Researcher: The target is ubiquitinyl hydrolase 1: MPHWECAIEGDTDRFDRVEDLIIHQATEHERIECQVCGTVLPDGYFAIRHAFDEHSRAEYVRAYDATSDEVRRREKIKEAIEDEADINEVIDRLEGNGPRA

The starting nanobody, numbered sequentially along the chain, is: QVQLVETGGGLVQPGGSLRLSCTASGYTISEGYMNWVRQAPGKGLEWLSGITAKRGRTYYVDSVKGRFTISRDNAKNTLYLQMNSLQPDDTAVYFCARDDPIGFFVSDIDYWGQGTQVTVSS

Modelled complex:
């Protein structure tokens, strides 16, 4: 029943627990820069969360030249992850295993 | 094989209501993110609403918020869309759809039903 796939840069690693996916994204892939504000972030879930928690839909569309469908897909990924994940576990594991973010 | 079958469409006058049903087989609807989408004549697909797997949180496109309600009955393995205050521009084929649960790539909605026609005409 693993249904979480990394998908960053063609990465096909799969995970049963969404928390393991987020940790993998944050630790095994390069950090990226938010195109709205320049903040450097872990790729994957944290980049998506930042984009939609800190910026308007219109700002995202303009910065990423995104279609409506692309925005909806990113929003959906955030909604699905937050529905299942214990985000406090993820934060604790990242702070316990590396530099403070 | 996963199969999704939409029913409940029809002809309705403006201001009217319909409830669409989507019955799944080969798949348990509470295990994935489920959606309603529609396609108006000559137009592309428009996402309308979604319901999350574990907690059942619901989301809507702004144009239907307050008029449409997504719900599910896990015992019947059936997804619903209650549509109220229908207007002519709601005329479309309506599909239920399952997302492929995959990270950052463009969503491949893997499984769609054949759709059910909703026509709102005065």
């Amino acid at each position: 029943m693993p249904h979480w796939e990394c998908a960053i840069e063609g990465d096909t690693d799969r995970f049963d627990r969404v928390e393991d996916l987020i940790i993998h994204q944050a630790t095994e892939h390069e950090r990226i820069e938010c195109q709205v504000c320049g903040t450097v972030l872990p790729d994957g879930y944290f980049a998506i969360r930042h984009a939609f928690d800190e910026h308007s839909r219109a700002e995202y569309v303009r910065a990423y030249d995104a279609t409506s469908d692309e925005v909806r897909r990113r929003e959906k990924i955030k909604e699905a992850i937050e529905d299942e994940a214990d985000i406090n576990e993820v934060i604790d594991r990242l702070e316990g295993n590396g530099p403070r973010a | 094989q996963v199969q999704l079958v939409e029913t409940g469409g029809g002809l309705v006058q403006p201001g009217g209501s319909l409830r669409l049903s989507c019955t799944a087989s080969g798949y348990t609807i509470s295990e994935g993110y489920m959606n309603w989408v529609r396609q108006a004549p000559g137009k592309g697909l428009e996402w309308l609403s979604g319901i999350t797997a574990k907690r059942g949180r619901t989301y809507y496109v702004d144009s239907v918020k307050g008029r449409f309600t997504i719900s599910r009955d896990n015992a019947k393995n059936t997804l619903y869309l209650q549509m109220n205050s229908l207007q002519p521009d709601d005329t479309a084929v309506y599909f239920c759809a399952r997302d492929d649960p995959i990270g950052f790539f463009v969503s491949d909605i893997d499984y769609w039903g054949q759709g059910t026609q909703v026509t709102v005409s005065s």

Modeller: All structures and outcomes here are computed predictions rather than measurements, and real binding may differ.

Researcher: What does mutating the binder's serine 107 to phenylalanine, in CDR3, do?

Modeller: It is predicted to be harmless but no help, so the starting design remains the baseline. Ser107 only grazes the target's Arg73, and the much larger phenylalanine finds no lasting partner.

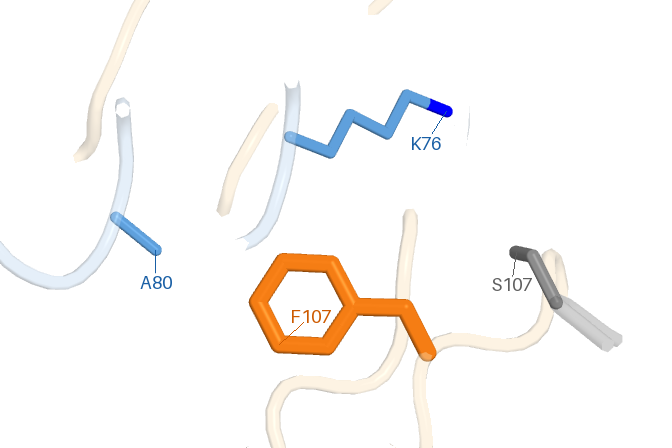
Serine 107 to phenylalanine, with the old side chain gray, the new one orange, and target residues Lys76 and Ala80 blue. Only one of the repeated predictions is pictured each time, with dashes for its possible hydrogen bonds; the text goes by what most predictions agree on, which may be fewer bonds.

Researcher: And threonine 52 to arginine, in CDR2?

Modeller: Predicted binding is far weaker. Thr52 rests against the target's Glu79 and Asp83 and hydrogen bonds to Asp83. Arginine might seem suited to those acids, but the variant cannot be placed reliably on the target. Its long side chain probably does not fit where threonine does.

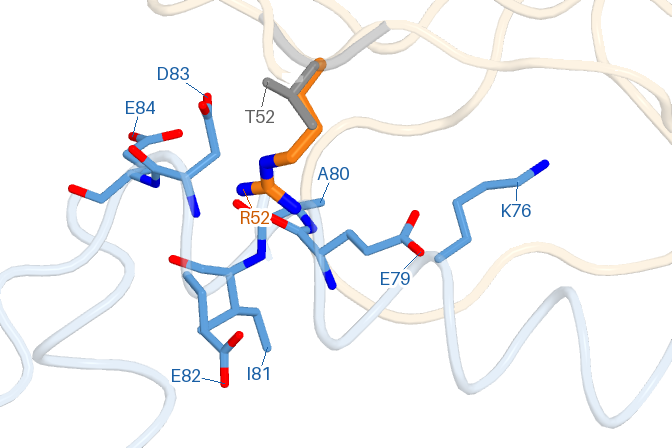
Threonine 52 to arginine, with target residues including Glu79 and Asp83.

Researcher: What about tyrosine 59 to leucine, also in CDR2?

Modeller: This variant is predicted to bind much more weakly. Tyr59 lies against the target's Glu79, and with leucine no dependable binding arrangement emerges. A branched aliphatic side chain may be a poor substitute for a flat ring with a polar tip.

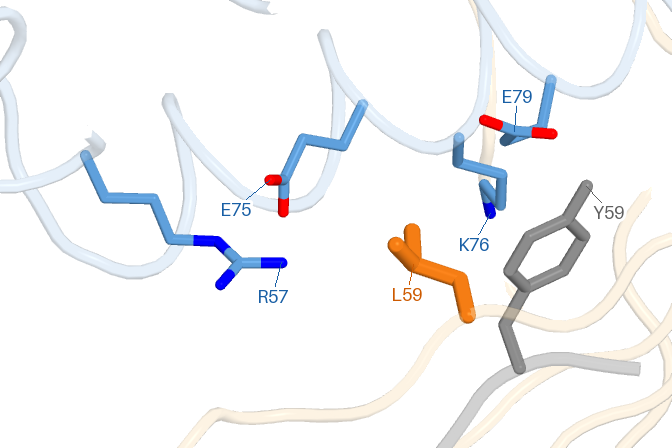
Tyrosine 59 to leucine, near the target's Glu75, Lys76 and Glu79.

Researcher: How does arginine 55 to glutamate fare in that loop?

Modeller: It is predicted to be very harmful. Arg55 sits against the target's Asp83, with hydrogen bonds involving the backbone of each residue. The variant has no clear docking position, plausibly because it brings a negative charge to an acidic stretch of helix.

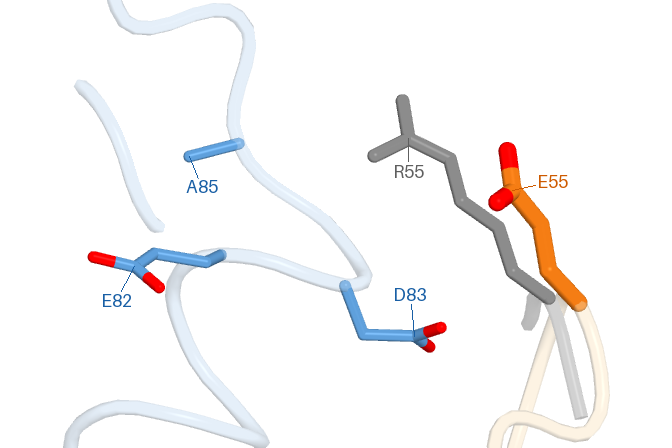
Arginine 55 to glutamate, beside the target's Glu82, Asp83 and Ala85.

Researcher: Suppose CDR2 takes lysine 54 to glutamate together with arginine 55 to tyrosine.

Modeller: Binding is predicted to be far weaker. Both original residues hydrogen bond through their backbones to the target's Asp83, and the variant gives no trustworthy complex. Removing positive charges while adding a negative one probably suits this acidic surface badly, though neither mutation can be blamed alone.

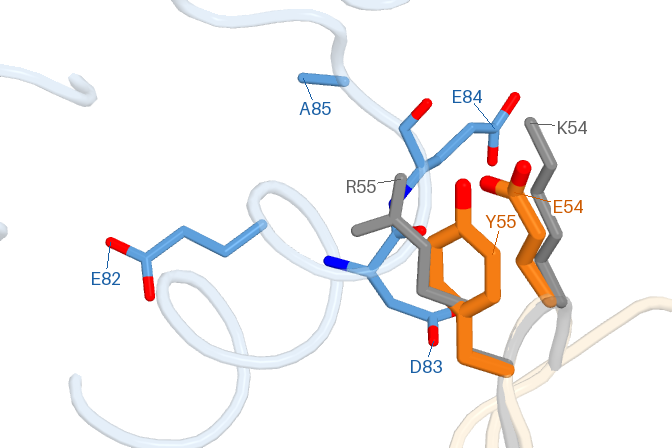
Lysine 54 to glutamate and arginine 55 to tyrosine, with target residues Glu82 to Ala85.

Researcher: What about arginine 55 to histidine, with phenylalanine 105 to aspartate in CDR3?

Modeller: The pair is predicted to be helpful, and this variant becomes the baseline. His55 keeps the backbone hydrogen bonds with the target's Asp83 and trades arginine's packing for a side-chain hydrogen bond to it. Asp105 lies against the target's Ala7, as phenylalanine did. Elsewhere, the binder's Arg57 gains a salt bridge to Asp83, and its Ile102 gains a backbone hydrogen bond with the target's Glu5. The richer polar network may explain the gain, but the credit cannot be divided between the mutations.

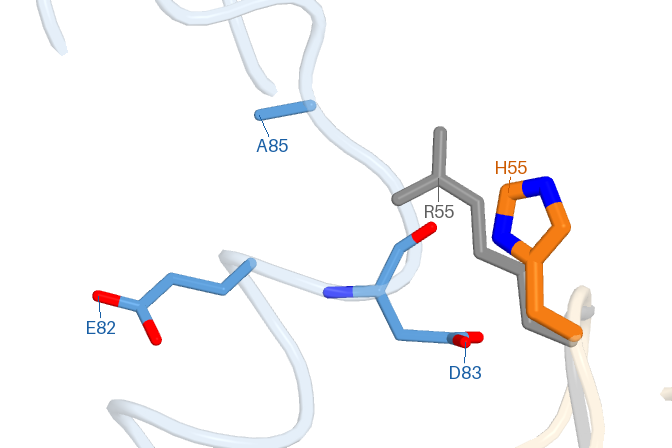
Arginine 55 to histidine, beside the target's Glu82, Asp83 and Ala85.

Researcher: From that baseline, what does threonine 52 to leucine do?

Modeller: It makes predicted binding much weaker. Thr52 touches and hydrogen bonds to the target's Asp83, whereas the leucine variant has no reliable placement. Like arginine, leucine is bulkier and lacks the hydroxyl, which suggests a need for a small polar side chain.

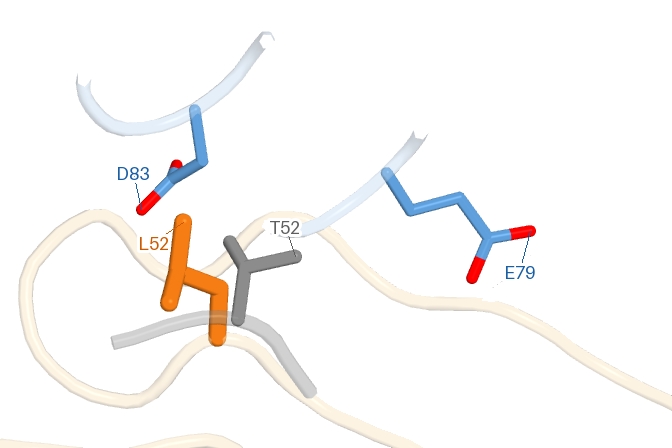
Threonine 52 to leucine, with the target's Glu79 and Asp83.

Researcher: And arginine 57 to histidine, in CDR2?

Modeller: That is predicted to be very harmful. Arg57 forms the salt bridge with the target's Asp83, and after the mutation the binder's position is uncertain. Histidine is shorter and mostly neutral, so it probably supplies neither the reach nor the charge.

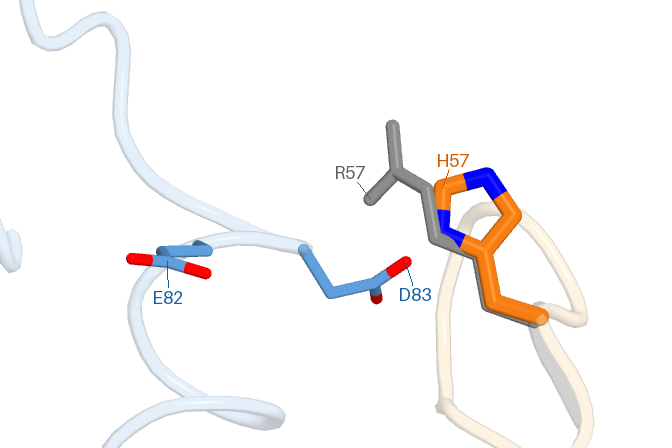
Arginine 57 to histidine, near the target's Glu82 and Asp83.

Researcher: What happens with alanine 53 to tyrosine, in the same loop?

Modeller: The variant is predicted to bind far more weakly. Ala53 only brushes the target's Asp83. Tyrosine adds a hydrogen bond to the target's Glu84, but the binder's Arg57 loses its salt bridge to Asp83. The large ring may disturb a network worth more than the new bond.

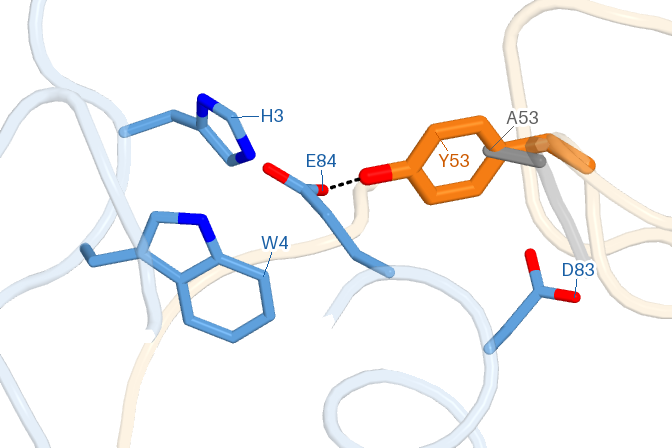
Alanine 53 to tyrosine, among the target's His3, Trp4, Asp83 and Glu84.

Researcher: How about proline 101 to isoleucine, in CDR3?

Modeller: Predicted binding is stronger, and the mutation joins His55 and Asp105 in the baseline. Pro101 has no lasting contact, and Ile101 only skims the target's His3, Glu5 and Arg14. Its neighbour Ile102, however, gains a backbone hydrogen bond with the target's His3 and packing against Ile77, while the binder's Phe104 loses contact with the target's Tyr45 and Ile81. Removing proline's backbone constraint may let the loop align better with the target's N-terminal segment.

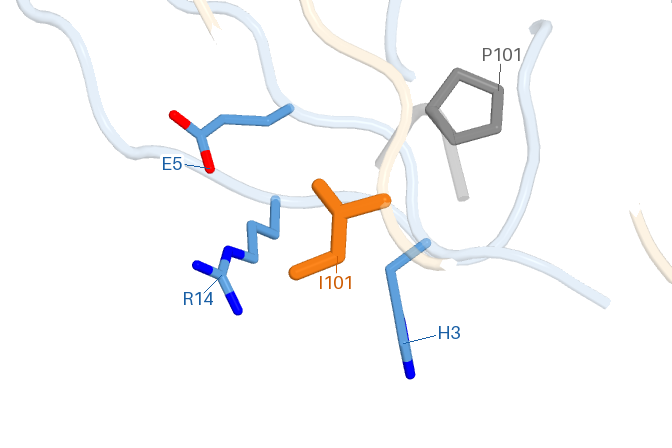
Proline 101 to isoleucine, with the target's His3, Glu5 and Arg14.

Researcher: Back in CDR2, what does tyrosine 59 to isoleucine give?

Modeller: Much weaker predicted binding. Ile59 still meets the target's Glu79 and also reaches Lys76, but the surroundings shift. The binder's Arg57 leaves Asp83 for salt bridges with the target's Glu79 and Glu82. The binder's Tyr33 also loses its hydrogen bond to Glu79, and its Asp99 stops packing against Lys76. Tyrosine may help keep these neighbours arranged.

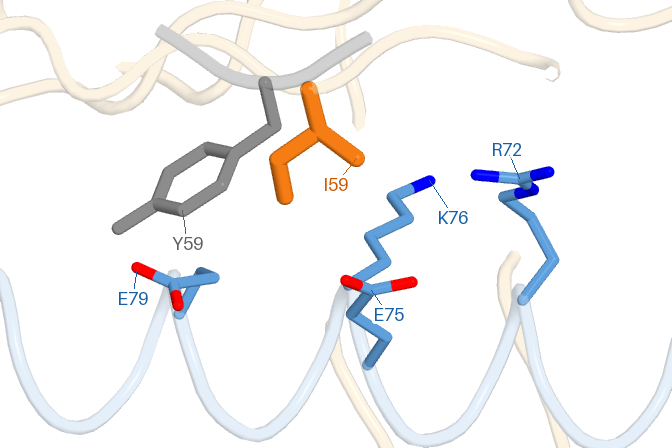
Tyrosine 59 to isoleucine, with the target's Arg72, Glu75, Lys76 and Glu79.

Researcher: And aspartate 100 to isoleucine, in CDR3?

Modeller: This mutation is predicted to be harmful. The backbone of Asp100 hydrogen bonds to that of the target's His3, while Ile100 holds no consistent contact. Since the lost bond belongs to the main chain, the side chain probably acts through loop shape.

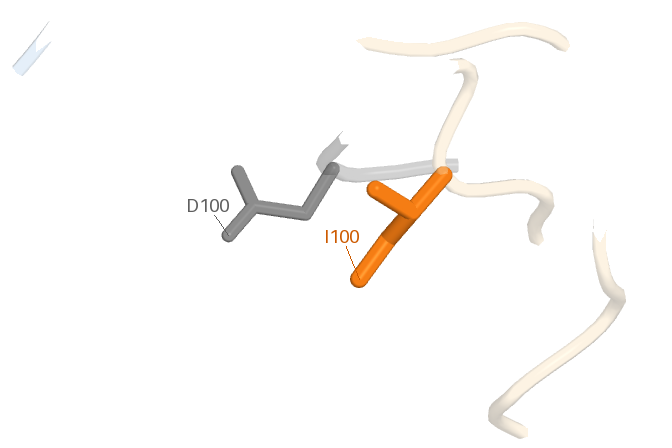
Aspartate 100 to isoleucine, with no target residue close enough to draw.

Researcher: What about aspartate 108 to glutamine, further along CDR3?

Modeller: Predicted binding is about the same, and the baseline keeps aspartate. Asp108 presses against the target's Lys76 and forms a salt bridge with it, and glutamine maintains neither interaction. The bridge seems dispensable, perhaps because the binder's Asp99 also pairs with that lysine.

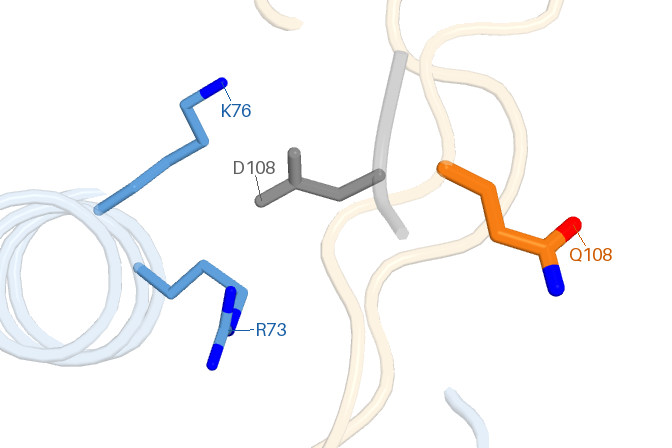
Aspartate 108 to glutamine, near the target's Arg73 and Lys76.

Researcher: How does glycine 103 to serine fare in that loop?

Modeller: It is predicted to be harmless, without a gain, and is not carried forward. Gly103 lightly touches the target's Glu5, Ala7 and Ile77. Serine rests on Glu5 and hydrogen bonds to it. The binder's His55 adds packing against the target's Asp83, and its Phe104 regains the target's Tyr45 and Ile81. The contacts do not explain why these additions bring no benefit.

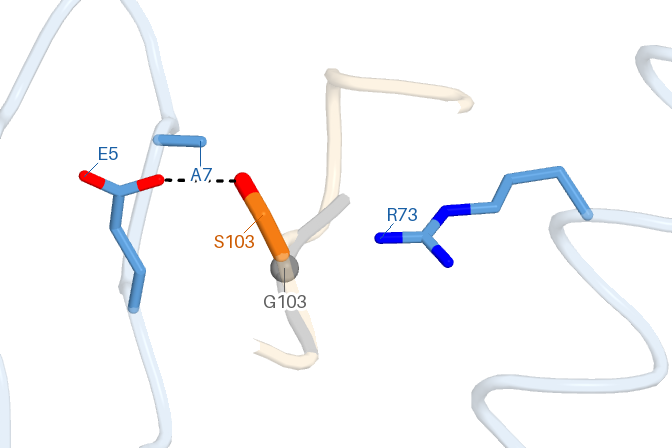
Glycine 103 to serine, with the target's Glu5, Ala7 and Arg73.

Researcher: What does tyrosine 59 to phenylalanine do in CDR2?

Modeller: The variant is predicted to bind more weakly. The ring still lies against the target's Glu79, and the binder's His55 adds packing against the target's Asp83, so no lost contact accounts for it. The penalty is smaller than with leucine or isoleucine, suggesting that both ring and hydroxyl contribute.

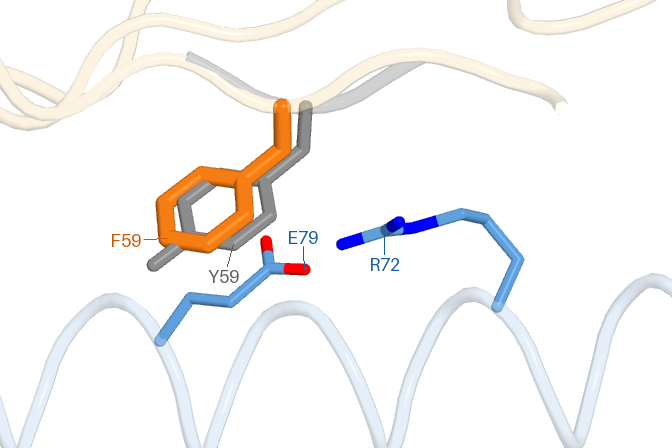
Tyrosine 59 to phenylalanine, with the target's Arg72 and Glu79.

Researcher: And glutamate 31 to tyrosine in CDR1, with glycine 56 to arginine in CDR2?

Modeller: Together they are predicted to be very harmful. Tyr31 loses glutamate's faint contact with the target's Met1 and Pro2, while Arg56, like glycine, merely grazes the target's Asp83. On the binder, His55 loses its side-chain hydrogen bond to Asp83, Arg57 its salt bridge, and Ile102 its backbone bond with the target's His3. Replacing the flexible glycine may distort CDR2, but neither mutation is isolated.

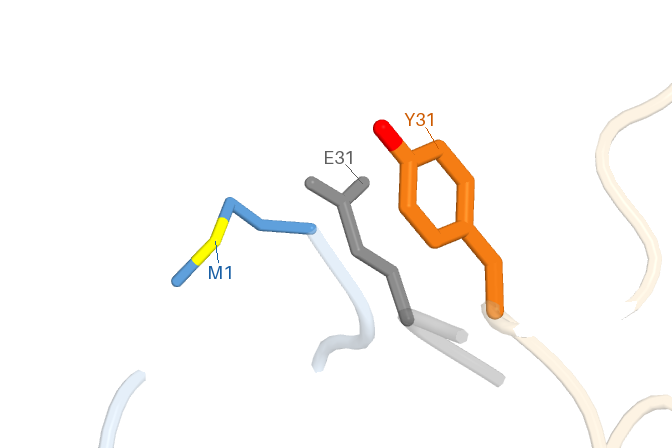
Glutamate 31 to tyrosine, beside the target's Met1.

Researcher: What about threonine 52 to glutamate in CDR2, with phenylalanine 104 to tryptophan in CDR3?

Modeller: Predicted binding is far weaker, with no credible docked arrangement. In the baseline, Thr52 hydrogen bonds to the target's Asp83, and Phe104 nestles among the target's Gln25, Gly44, Ile48 and Ile77. Glutamate could repel Asp83, tryptophan could overfill that patch, or both.

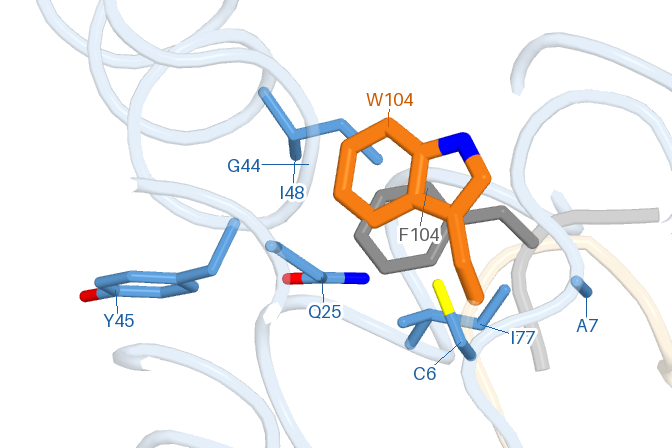
Phenylalanine 104 to tryptophan, with target residues including Gln25, Gly44, Ile48 and Ile77.

Researcher: And tyrosine 59 to asparagine, with phenylalanine 104 to tyrosine?

Modeller: This variant is predicted to bind much more weakly, and its placement is too uncertain to assign contacts. Asparagine removes the ring that lies on the target's Glu79, while Tyr104 adds a hydroxyl to the ring beside the target's nonpolar Ile48 and Ile77. Given the other losses at position 59, Tyr104 need not be responsible.

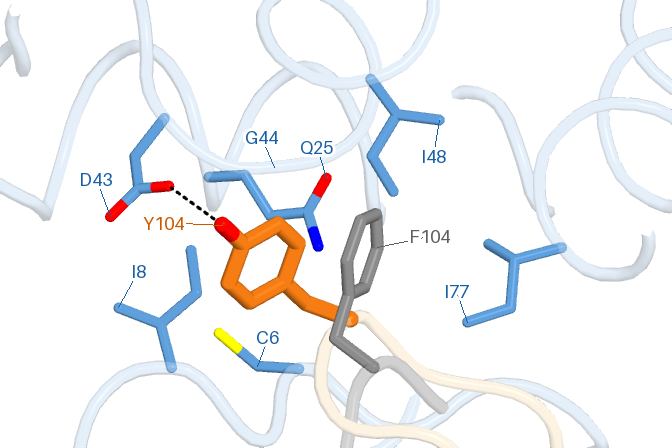
Phenylalanine 104 to tyrosine, with target residues including Gln25, Gly44, Ile48 and Ile77.

Researcher: Which design is best overall?

Modeller: The one carrying arginine 55 to histidine, proline 101 to isoleucine and phenylalanine 105 to aspartate. It is predicted to bind far more tightly than the start, with moderate confidence in the modelled interface. Its sequence is: QVQLVETGGGLVQPGGSLRLSCTASGYTISEGYMNWVRQAPGKGLEWLSGITAKHGRTYYVDSVKGRFTISRDNAKNTLYLQMNSLQPDDTAVYFCARDDIIGFDVSDIDYWGQGTQVTVSS

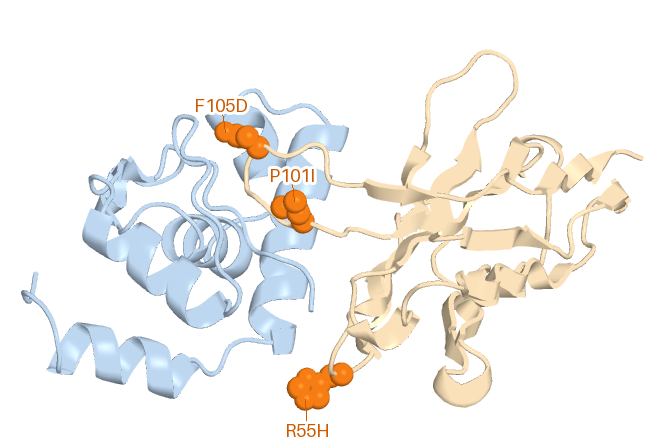
The final complex, with the target pale blue, the binder pale orange, and side chains that differ from the start as orange spheres.

Researcher: What does this target want from a binder?

Modeller: The predictions favor a polar CDR2 network around the target's Asp83: a small hydroxyl-bearing residue at 52, backbone hydrogen bonds from Lys54 and His55, and arginine's reach and charge at 57. Along the same helix, the target's Glu79 is met by the binder's Tyr33 and Tyr59, with tyrosine preferred over every alternative tried at 59. The target's Lys76 is met by the binder's Asn35 and Asp99, while the charge at 108 appears optional.

In CDR3, they favor a backbone that pairs with the target's His3 and Glu5, with aspartate at 100 and isoleucine rather than proline at 101. The binder's Ile102 and Phe104 supply hydrophobic packing. His55 and Asp105 are supported only as a pair.

They disfavor negative charge facing Asp83, bulk at binder positions 52 and 53, and new contacts that come at the expense of Arg57's salt bridge to Asp83.